# A nanobody against a DUF1064 domain-containing protein: the mutants in order

The target is a DUF1064 domain-containing protein from Burkholderiaceae, and the binder is a nanobody.

Target sequence: ERDRWIELSRQLAAGEISDLERQVVFVLAESVVIDGRKKPALRYIADFVYERDGNTVIEDVKGMVTREYRIKRHLMAVRGLQIVEIK

Starting nanobody sequence: EVQLVESGGGLVQPGGSLRLSCAASGFTFSGSTMSWVRQAPGKGLEWVSYIDPGGVSTNYADSVKGRFTISRDNSKNTLYLQMNSLRAEDTASYYCARVRPGTGKILVWGQGTLVTVSS

Backbone model:
């Protein structure tokens, strides 16, 4: 994560990317009542989001791919939002 | 060059319908989250609706929910807004926008098309 942040910051300063943001929240499903109890919205938090050559890039720096992440990645893909996974 | 060109505005009676179109070029439309925003005379910008690249995830401002429908045709690089049951308070310039997914930050917007709802 730190190494990727440093590299992206360098690219931003060089004008190769724009509008760099960290820890960007995507709501995948709204809050809902289940068995009389309100359950919070389901969220995916991307490590980095930025613009490159007219495209929005969504990055996730992962050491381990959990089952929870695979579900969220699937839900993002259903919306047409692809995640670039950085090791 | 990035361009967003809106069309379909005009004068319509209360209760009427209009369909706005937005022709997009100079960026990857099929991978972009798109939005409609509007500005009533003498007022600030009001967000109206967004649609994700896949076309199934949409959302609307409460003021237009149930009356307006956002859609897209990725093969034609075109965004649409179907506006039904129009009211005088819908009078505004309507802008097509490319927005940041997640936050809704406007990255690019067009010149707008005027919709006037009047008797």
């Amino acid at each position: 994560e730190r190494d990727r942040w440093i590299e992206l910051s360098r690219q931003l300063a060089a004008g190769e990317i724009s509008d760099l943001e960290r820890q960007v929240v995507f709501v995948l499903a709204e809050s809902v009542v289940i068995d009389g109890r309100k359950k919070p919205a389901l969220r995916y938090i991307a490590d980095f989001v930025y613009e490159r050559d007219g495209n929005t890039v969504i990055e996730d720096v992962k050491g381990m791919v959990t089952r929870e992440y695979r579900i969220k990645r699937h839900l993002m893909a259903v919306r047409g939002l692809q995640i670039v996974e950085i090791k | 060059e990035v361009q967003l060109v809106e069309s379909g505005g005009g004068l319509v009676q209360p209760g009427g319908s209009l369909r706005l179109s937005c022709a997009a070029s100079g960026f990857t439309f099929s991978g972009s989250t798109m939005s409609w925003v509007r500005q009533a005379p003498g007022k600030g910008l009001e967000w109206v609706s967004y649609i994700d690249p896949g076309g199934v995830s949409t959302n609307y401002a409460d003021s237009v929910k149930g009356r307006f429908t956002i859609s897209r045709d990725n093969s034609k690089n075109t965004l649409y807004l179907q506006m039904n049951s129009l009211r005088a308070e819908d009078t505004a310039s309507y802008y097509c926008a490319r927005v940041r997914p997640g936050t809704g930050k406007i990255l690019v917007w067009g010149q707008g098309t005027l919709v006037t709802v009047s008797s």

The structures and the verdicts on binding are all computed, and no experiment stands behind any of them. Residues are numbered sequentially along each chain as shown.

1. The first mutant carried p.Gly54Asn/Ser57Arg in CDR2 and p.Arg100Asn in CDR3, and its grip on the target was predicted to be tighter than the starting design's. Gly54 had offered only a backbone hydrogen bond to target Arg79. Asn54 reached the backbone of target Val78 with its side chain and packed against Arg79 and Gly80. Ser57 had done little, whereas Arg57 formed a salt bridge with target Glu30, though it also sat near the like-charged Arg79. Arg100 gave up its salt bridges to target Glu21 and Glu51, and Asn100 made only slight contacts. The new side chains in CDR2 may have compensated for that loss, but the three replacements were not separated. This mutant became the best design so far.

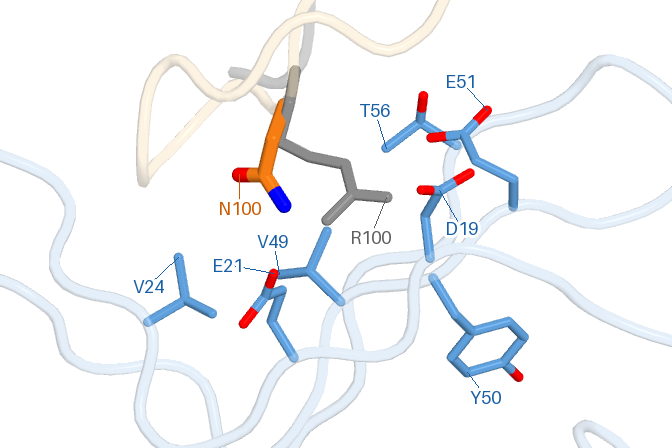
Close-up of p.Arg100Asn, with the old side chain in gray, the new one in orange and target residues, including Asp19, Glu21, Val49 and Glu51, in blue. These views use one predicted model apiece and draw its polar contacts as dashes; the discussion ignores those that don't recur across predictions.

2. Next came p.Thr28Ser in CDR1 with p.Arg57Asp in CDR2, a pair that is likely a severe setback according to the predictions. In the best design so far, Thr28 hydrogen-bonded to target Gly54 and Asn55, and Arg57 held target Glu30 while packing on Arg79. With both replacements in place, the model could not settle on a reliable arrangement of the two proteins, so no new contacts can be read. Asp57 is acidic like Glu30 and could not replace that salt bridge, which may have contributed. The mutant was set aside.

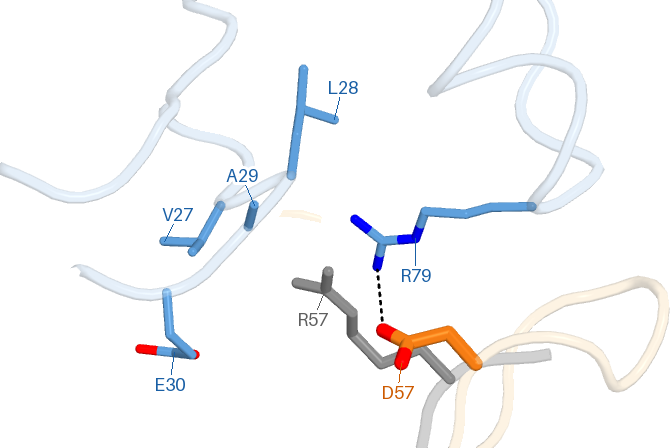
Close-up of p.Arg57Asp, with target residues Val27, Leu28, Ala29, Glu30 and Arg79.

3. With p.Thr33Ala in CDR1 and p.Tyr50Phe in CDR2, the binder's engagement with the target was predicted to be enhanced. Neither position did much at the interface. Thr33 had only grazed target Leu81, and Ala33 made no steady contact. Tyr50 had made none, and Phe50 came just within reach of target Arg79. Both replacements remove a hydroxyl group and leave a less polar side chain, but such small changes in contact do not explain the gain, nor do they show which replacement mattered. This mutant was carried forward as the new best design.

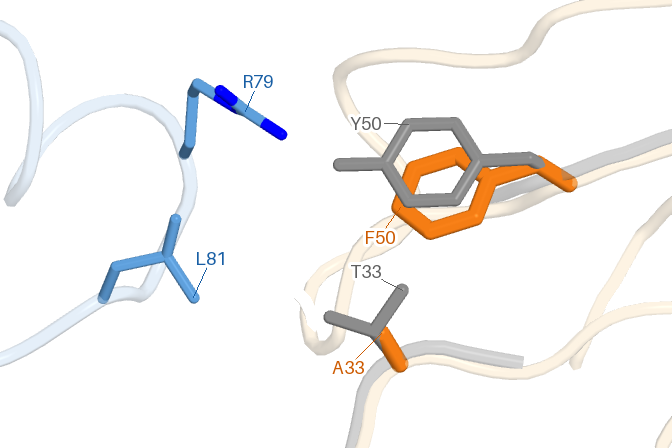
Close-up of p.Tyr50Phe and p.Thr33Ala, with target residues Arg79 and Leu81.

4. The next mutant paired p.Phe27Gln in CDR1 with p.Arg98Tyr in CDR3, and its predicted affinity showed a steep decline from the running best. Phe27 had packed on target Gly54. Arg98 had done more, with a salt bridge to target Glu51 and hydrogen bonds to the backbone of Gly54 and to Thr56. The model found no dependable placement for the altered binder. Tyrosine has no positive charge to offer Glu51, which is a plausible part of the problem, although Gln27 changed at the same time. The best design stayed as it was.

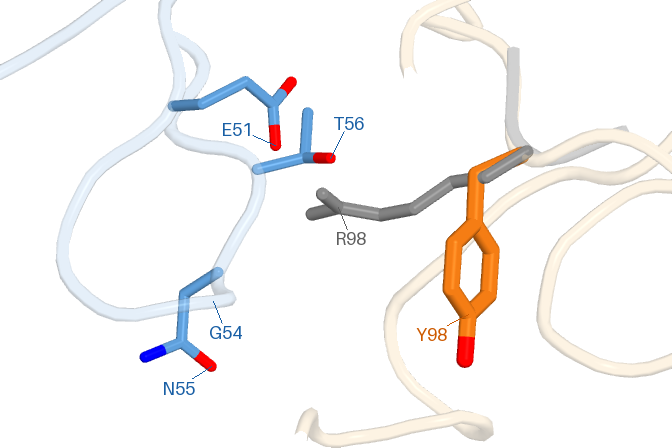
Close-up of p.Arg98Tyr, laid onto the earlier design's pose, with target residues Glu51, Gly54, Asn55 and Thr56.

5. Now consider p.Val56Glu in CDR2, again with p.Arg98Tyr in CDR3: together they are predicted to hurt binding to the target badly. Val56 had made only light contact with target Val78, while Arg98 had its salt bridge to Glu51 and its hydrogen bonds to Gly54 and Thr56. Once more the modelled complex was too uncertain to interpret. The shared loss of positive charge at position 98 is consistent with both failures, but each mutant had a different second replacement, so the case is suggestive only. The earlier design was kept.

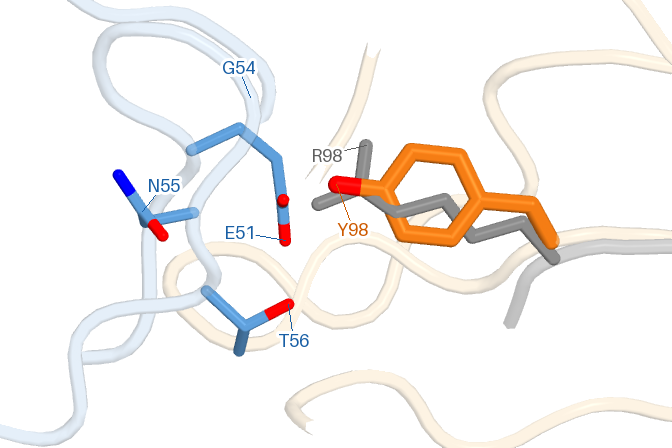
Close-up of p.Arg98Tyr, laid onto the earlier design's pose, with target residues Glu51, Gly54, Asn55 and Thr56.

6. The triple mutant p.Thr28Tyr/Phe50Trp/Asn100Lys, with one replacement in each CDR, was predicted to lose a great deal of affinity. Here the contacts could be read. Tyr28 kept a backbone hydrogen bond to target Gly54 and packed on Asn55, and Trp50 touched Arg79 no more than Phe50 had. Lys100 gained salt bridges to target Asp19 and Glu21. Elsewhere, however, the binder's Lys105 lost its salt bridge to Glu21, Thr103 no longer packed on Val24, and Leu107 no longer packed on Asp19. The new lysine may have won its contacts at its neighbors' expense. The mutant was dropped.

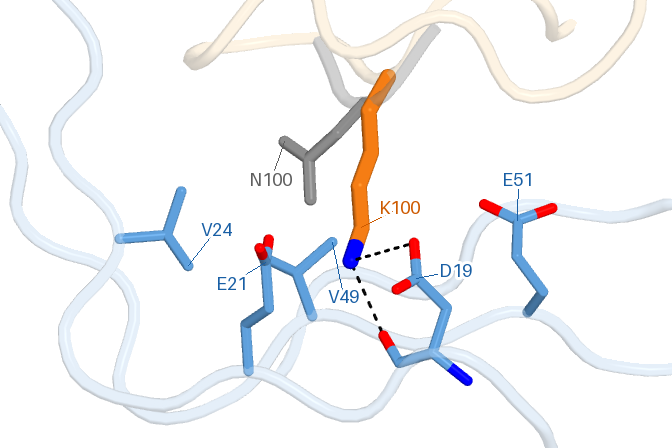
Close-up of p.Asn100Lys, with target residues Asp19, Glu21, Val24, Val49 and Glu51.

7. In p.Arg57Ser/Arg98Ser/Thr103Gly, one CDR2 residue and two CDR3 residues were cut down, and the predicted grip on the target was far looser than before. The best design had used Arg57 against target Glu30 and Arg79, Arg98 against Glu51, Gly54 and Thr56, and Thr103 against Val24. None of these contacts could be followed in the mutant, whose position on the target was not reliably predicted. Serine at 98 cannot form a salt bridge with Glu51, a likely cost, though the other two losses may also have counted. The best design did not change.

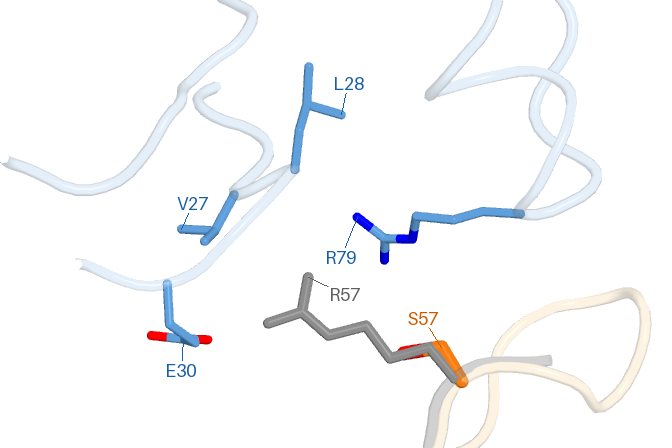
Close-up of p.Arg57Ser, laid onto the earlier design's pose, with target residues Val27, Leu28, Glu30 and Arg79.

8. The pair p.Phe50Glu in CDR2 and p.Asn100Tyr in CDR3 is likely, by prediction, a large setback. Neither original residue was a major contact: Phe50 lightly met target Arg79, and Asn100 lay at the margin of Glu21, Val24 and Val49. The replacements brought an acid to one position and a bulky aromatic ring to the other, and the predicted complex became unreliable. The earlier contacts are too slight to explain so large a drop. The mutant was not kept.

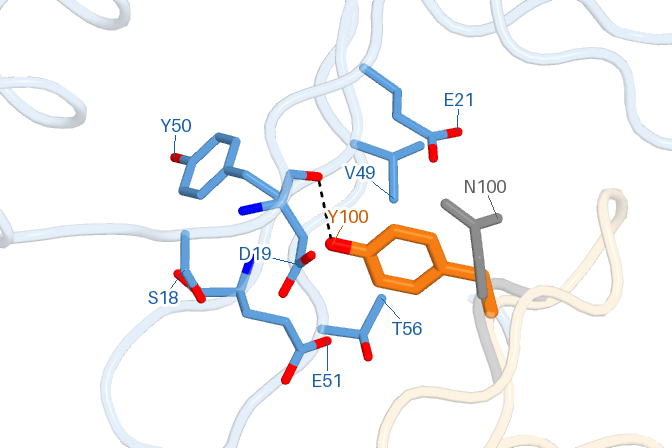
Close-up of p.Asn100Tyr, with target residues including Asp19, Glu21, Val49, Tyr50 and Glu51.

9. If the binder took on p.Pro53Ser in CDR2 with p.Thr103Leu/Leu107Tyr in CDR3, its engagement with the target would be expected to be strongly impaired. All three original residues had packed against the target: Pro53 on Leu81, Thr103 on Val24, and Leu107 on Asp19 and Glu51. No trustworthy interface emerged for the mutant. Serine is smaller and more polar than proline, so it would probably cover Leu81 less well, but the two CDR3 replacements could be equally to blame. The best design remained in place.

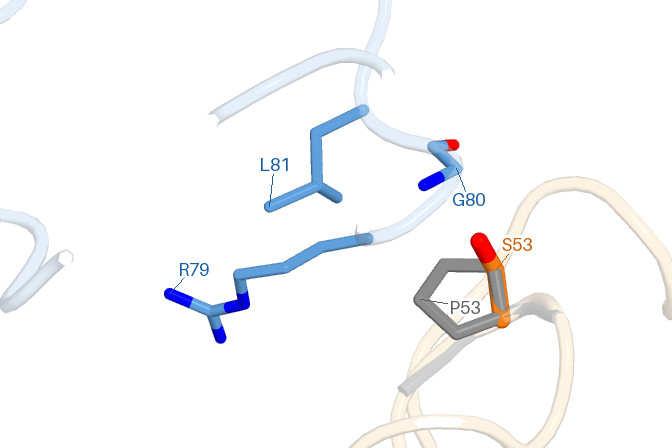
Close-up of p.Pro53Ser, laid onto the earlier design's pose, with target residues Arg79, Gly80 and Leu81.

10. For p.Thr28Ser in CDR1 with p.Pro101Asn/Gly102Glu in CDR3, the predicted affinity again fell far below the running best. Thr28 had hydrogen-bonded to target Gly54 and Asn55. Pro101 had packed on target Phe26, Thr56 and Leu81, and Gly102 had brushed past Val24, Val25 and Phe26. The model could not place the mutant with any assurance. Polar Asn101 and charged Glu102 both faced a largely nonpolar stretch of the target, a probable mismatch, although their effects cannot be told apart from that of Ser28. The mutant went no further.

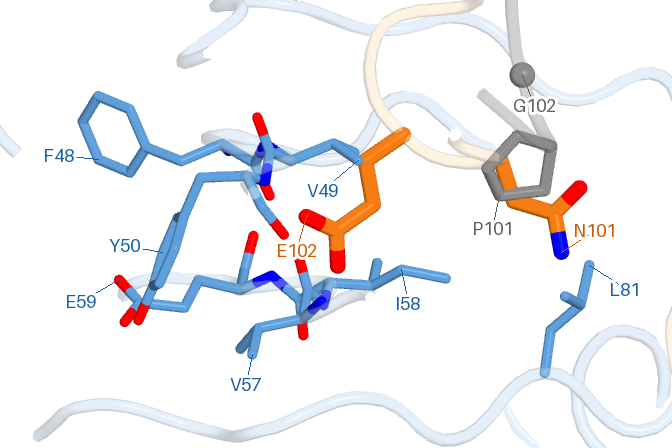
Close-up of p.Pro101Asn and p.Gly102Glu, laid onto the earlier design's pose, with target residues including Phe48, Val49, Tyr50, Ile58 and Leu81.

11. Turning to p.Asp52Glu/Arg57Tyr, both in CDR2, the prediction is that the pair hurts binding to the target severely. Glu52 kept everything listed for Asp52, namely the salt bridge to target Arg79 and the packing against it. Tyr57 fared differently: it lost the salt bridge to Glu30 and the hydrogen bond to the Val27 backbone, and it only lightly met Arg79. The weaker contact at 57 may have contributed, yet the longer acid at 52 cannot be cleared simply because its contacts survived. The best design was left unchanged.

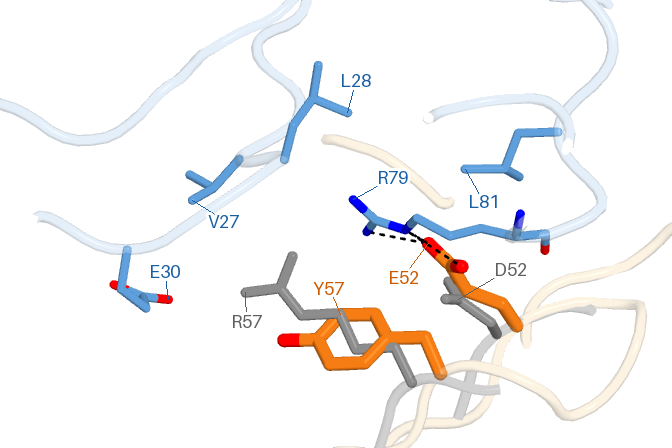
Close-up of p.Arg57Tyr and p.Asp52Glu, with target residues Val27, Leu28, Glu30, Arg79 and Leu81.

12. The mutant p.Thr28Ala/Arg57Val/Arg98Lys, with one replacement in each CDR, was predicted to gain affinity. Ala28 held target Asn55 through its backbone but lost the bonds to Gly54. Val57 gave up the salt bridge to Glu30 and still packed on Arg79. Lys98 kept the salt bridge to Glu51 and the bond to the Gly54 backbone, losing only the one to Thr56. Around them, Pro53 now packed on Gly80, and Asn54 gained a backbone hydrogen bond with Arg79. Uncharged Val57 also removed a positive charge from beside Arg79, which may have helped. This mutant became the best design so far.

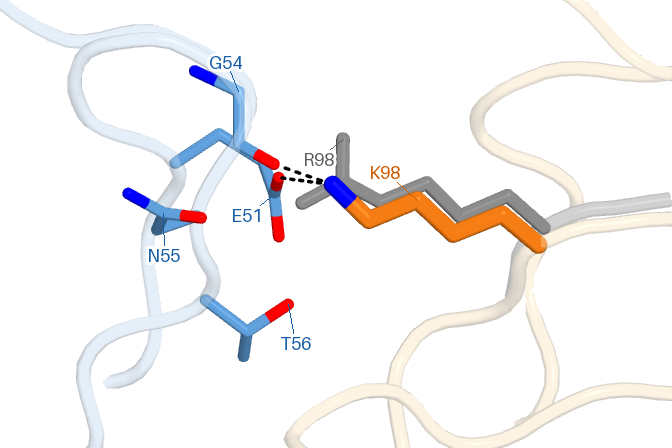
Close-up of p.Arg98Lys, with target residues Glu51, Gly54, Asn55 and Thr56.

13. In p.Asn54Gly/Val57Thr/Lys98Arg, two CDR2 positions and one in CDR3 were altered, and the predicted grip was much looser than before. Gly54 kept the backbone bond to target Arg79 but lost the side-chain bond to the Val78 backbone and the packing on Arg79 and Gly80. Thr57 still packed on Arg79 and added a hydrogen bond to it. Arg98 regained its bond to Thr56. The clearest loss was thus at position 54, where glycine has no side chain to fill the space, though the replacements were not tested apart. The mutant was rejected.

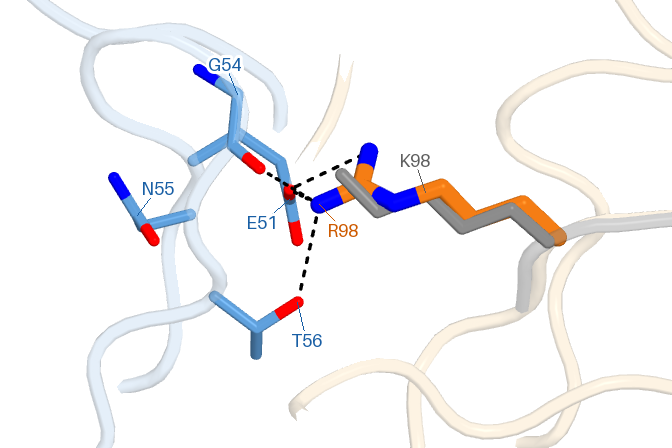
Close-up of p.Lys98Arg, with target residues Glu51, Gly54, Asn55 and Thr56.

14. The replacements p.Pro53Gly/Asn54Ser in CDR2 and p.Pro101Gly in CDR3 are likely a major setback, as predicted. Pro53 had packed on target Gly80 and Leu81, Asn54 had bonded to Val78 and Arg79, and Pro101 had covered Phe26, Thr56 and Leu81. The mutant's binding arrangement was left unresolved. All three new residues are smaller, and two are glycines, so a loss of packing surface is a reasonable inference, but not one that can be assigned to a single position. The best design stood.

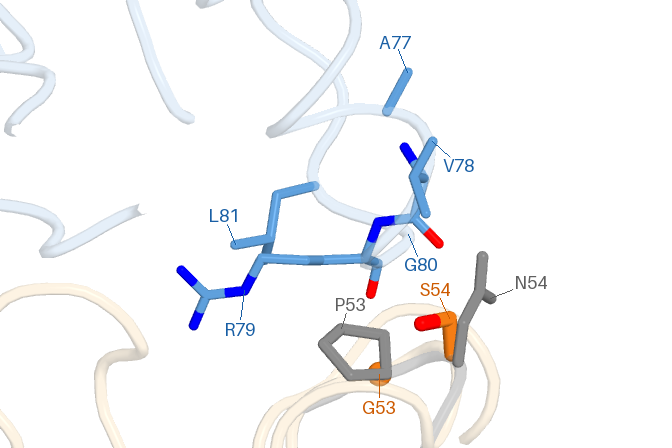
Close-up of p.Asn54Ser and p.Pro53Gly, laid onto the earlier design's pose, with target residues Ala77, Val78, Arg79, Gly80 and Leu81.

15. Were the binder to carry p.Pro53Asp in CDR2 and p.Leu107Tyr in CDR3, its engagement with the target would be expected to be greatly impaired. Pro53 had packed on target Gly80 and Leu81, and Leu107 on Asp19 and Glu51. Again the model offered no arrangement firm enough to read. A charged aspartate is poorly suited to packing against Leu81, which may be part of the answer, while the share owed to Tyr107 is unknown. The design from before was retained.

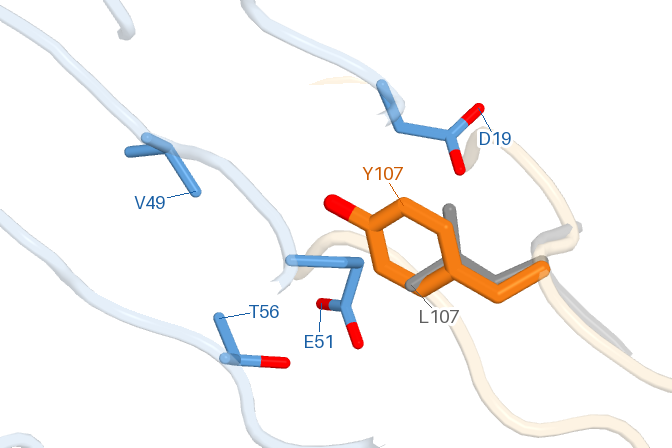
Close-up of p.Leu107Tyr, laid onto the earlier design's pose, with target residues Asp19, Val49, Glu51 and Thr56.

16. For p.Asp52Arg in CDR2 with p.Asn100Arg/Gly102Ser in CDR3, the predicted affinity was a sharp decline from the running best. Arg100 formed salt bridges to target Glu21 and Glu51, and Ser102 packed on Phe26. At position 52, however, the salt bridge to target Arg79 was replaced by two positive charges close together, a probable source of repulsion. Asn54 lost its backbone bond to Arg79, and Val56 and Val57 lost their packing on Val78 and Arg79. The gains in CDR3 did not rescue the prediction, and the mutant was discarded.

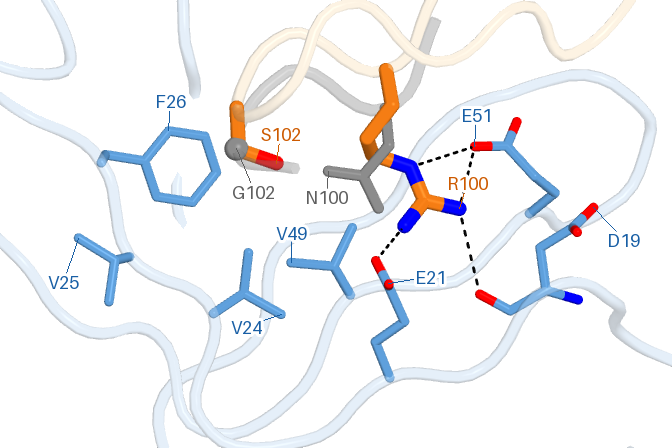
Close-up of p.Asn100Arg and p.Gly102Ser, with target residues including Asp19, Glu21, Val25, Phe26 and Glu51.

17. Take p.Val57Leu in CDR2 with p.Asn100Arg in CDR3: this pair is predicted to hurt binding to the target, though less drastically than many of the others. Arg100 again bridged target Glu21 and Glu51 and bonded to the Asp19 backbone. Leu57, although nonpolar like valine, made only light contact with Arg79. Asn54 also lost its backbone bond to Arg79, and Thr103 its packing on Val24. The larger side chains may have disturbed contacts around them, but which one did so is unresolved. The best design was kept.

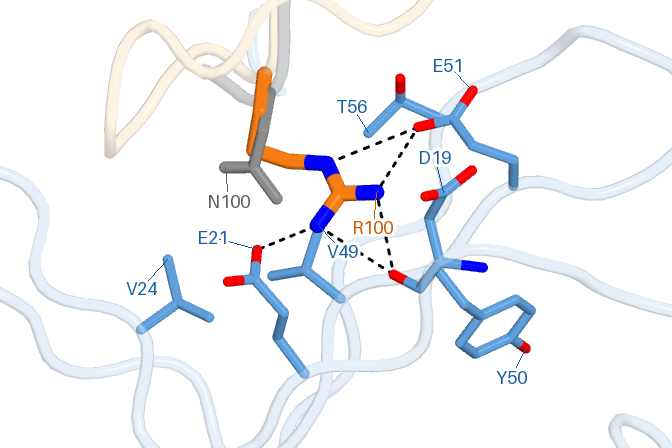
Close-up of p.Asn100Arg, with target residues including Asp19, Glu21, Val49, Glu51 and Thr56.

18. The mutant p.Ala28Ile/Lys98Arg/Asn100Tyr, altered in CDR1 and twice in CDR3, was predicted to lose much of its affinity. Ile28 packed on target Asn55 in place of the backbone hydrogen bond. Arg98 kept the salt bridge to Glu51 and added a bond to Thr56. Tyr100 packed broadly, on Asp19, Glu21, Val49, Tyr50, Glu51 and Thr56. Meanwhile Val56 lost its packing on Val78, Pro101 on Thr56, and Thr103 on Val24. The bulk of Tyr100 may have displaced its neighbors, but the contacts alone do not account for so large a drop. The mutant was not adopted.

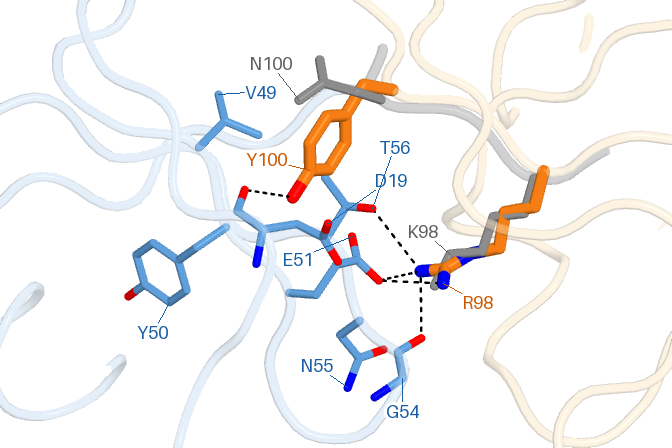
Close-up of p.Asn100Tyr and p.Lys98Arg, with target residues including Asp19, Val49, Glu51, Gly54 and Thr56.

The best design overall was therefore the twelfth mutant, predicted to bind far better than the starting nanobody. It differs from the start by p.Thr28Ala/Thr33Ala/Tyr50Phe/Gly54Asn/Ser57Val/Arg98Lys/Arg100Asn.

Final nanobody sequence: EVQLVESGGGLVQPGGSLRLSCAASGFAFSGSAMSWVRQAPGKGLEWVSFIDPNGVVTNYADSVKGRFTISRDNSKNTLYLQMNSLRAEDTASYYCAKVNPGTGKILVWGQGTLVTVSS

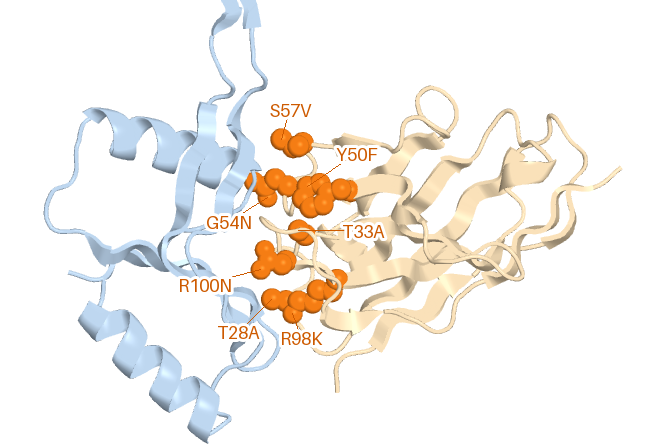
The whole final complex, with the target in pale blue, the binder in pale orange and the side chains that differ from the start as orange spheres.

What does this target want from a binder? The predictions favor a CDR2 that closes around target Arg79 and its neighbors. Position 52 calls for an acid to pair with Arg79. Aspartate is the safer choice, since glutamate kept the contact but came in a failed pair, and arginine put like charges together. Position 53 favors proline against Gly80 and Leu81; serine, glycine and aspartate all appeared in failed combinations. Position 54 favors asparagine over glycine or serine. Position 57 favors a compact nonpolar residue, valine, that packs on Arg79.

In CDR3, position 98 needs a positive charge for target Glu51. Lysine is in the best design, arginine makes the same salt bridge, and tyrosine and serine cannot. Position 101 favors proline against Phe26 and Leu81. Leu107 and Thr103 are also best left alone on present evidence, and Lys105, which pairs with target Asp19, was never varied. Position 100 is the cautionary case: lysine, arginine and tyrosine all made more contacts there than asparagine, yet every mutant carrying them was predicted to be worse. Small residues seem adequate at 28 and 33, and phenylalanine at 50.

The things to avoid are a positive charge at 52, loss of the positive charge at 98, polar or flexible substitutes for the two prolines, and bulk at 100 added only to collect contacts. Because every mutant combined at least two replacements, these remain preferences drawn from patterns, and single replacements would be needed to test them.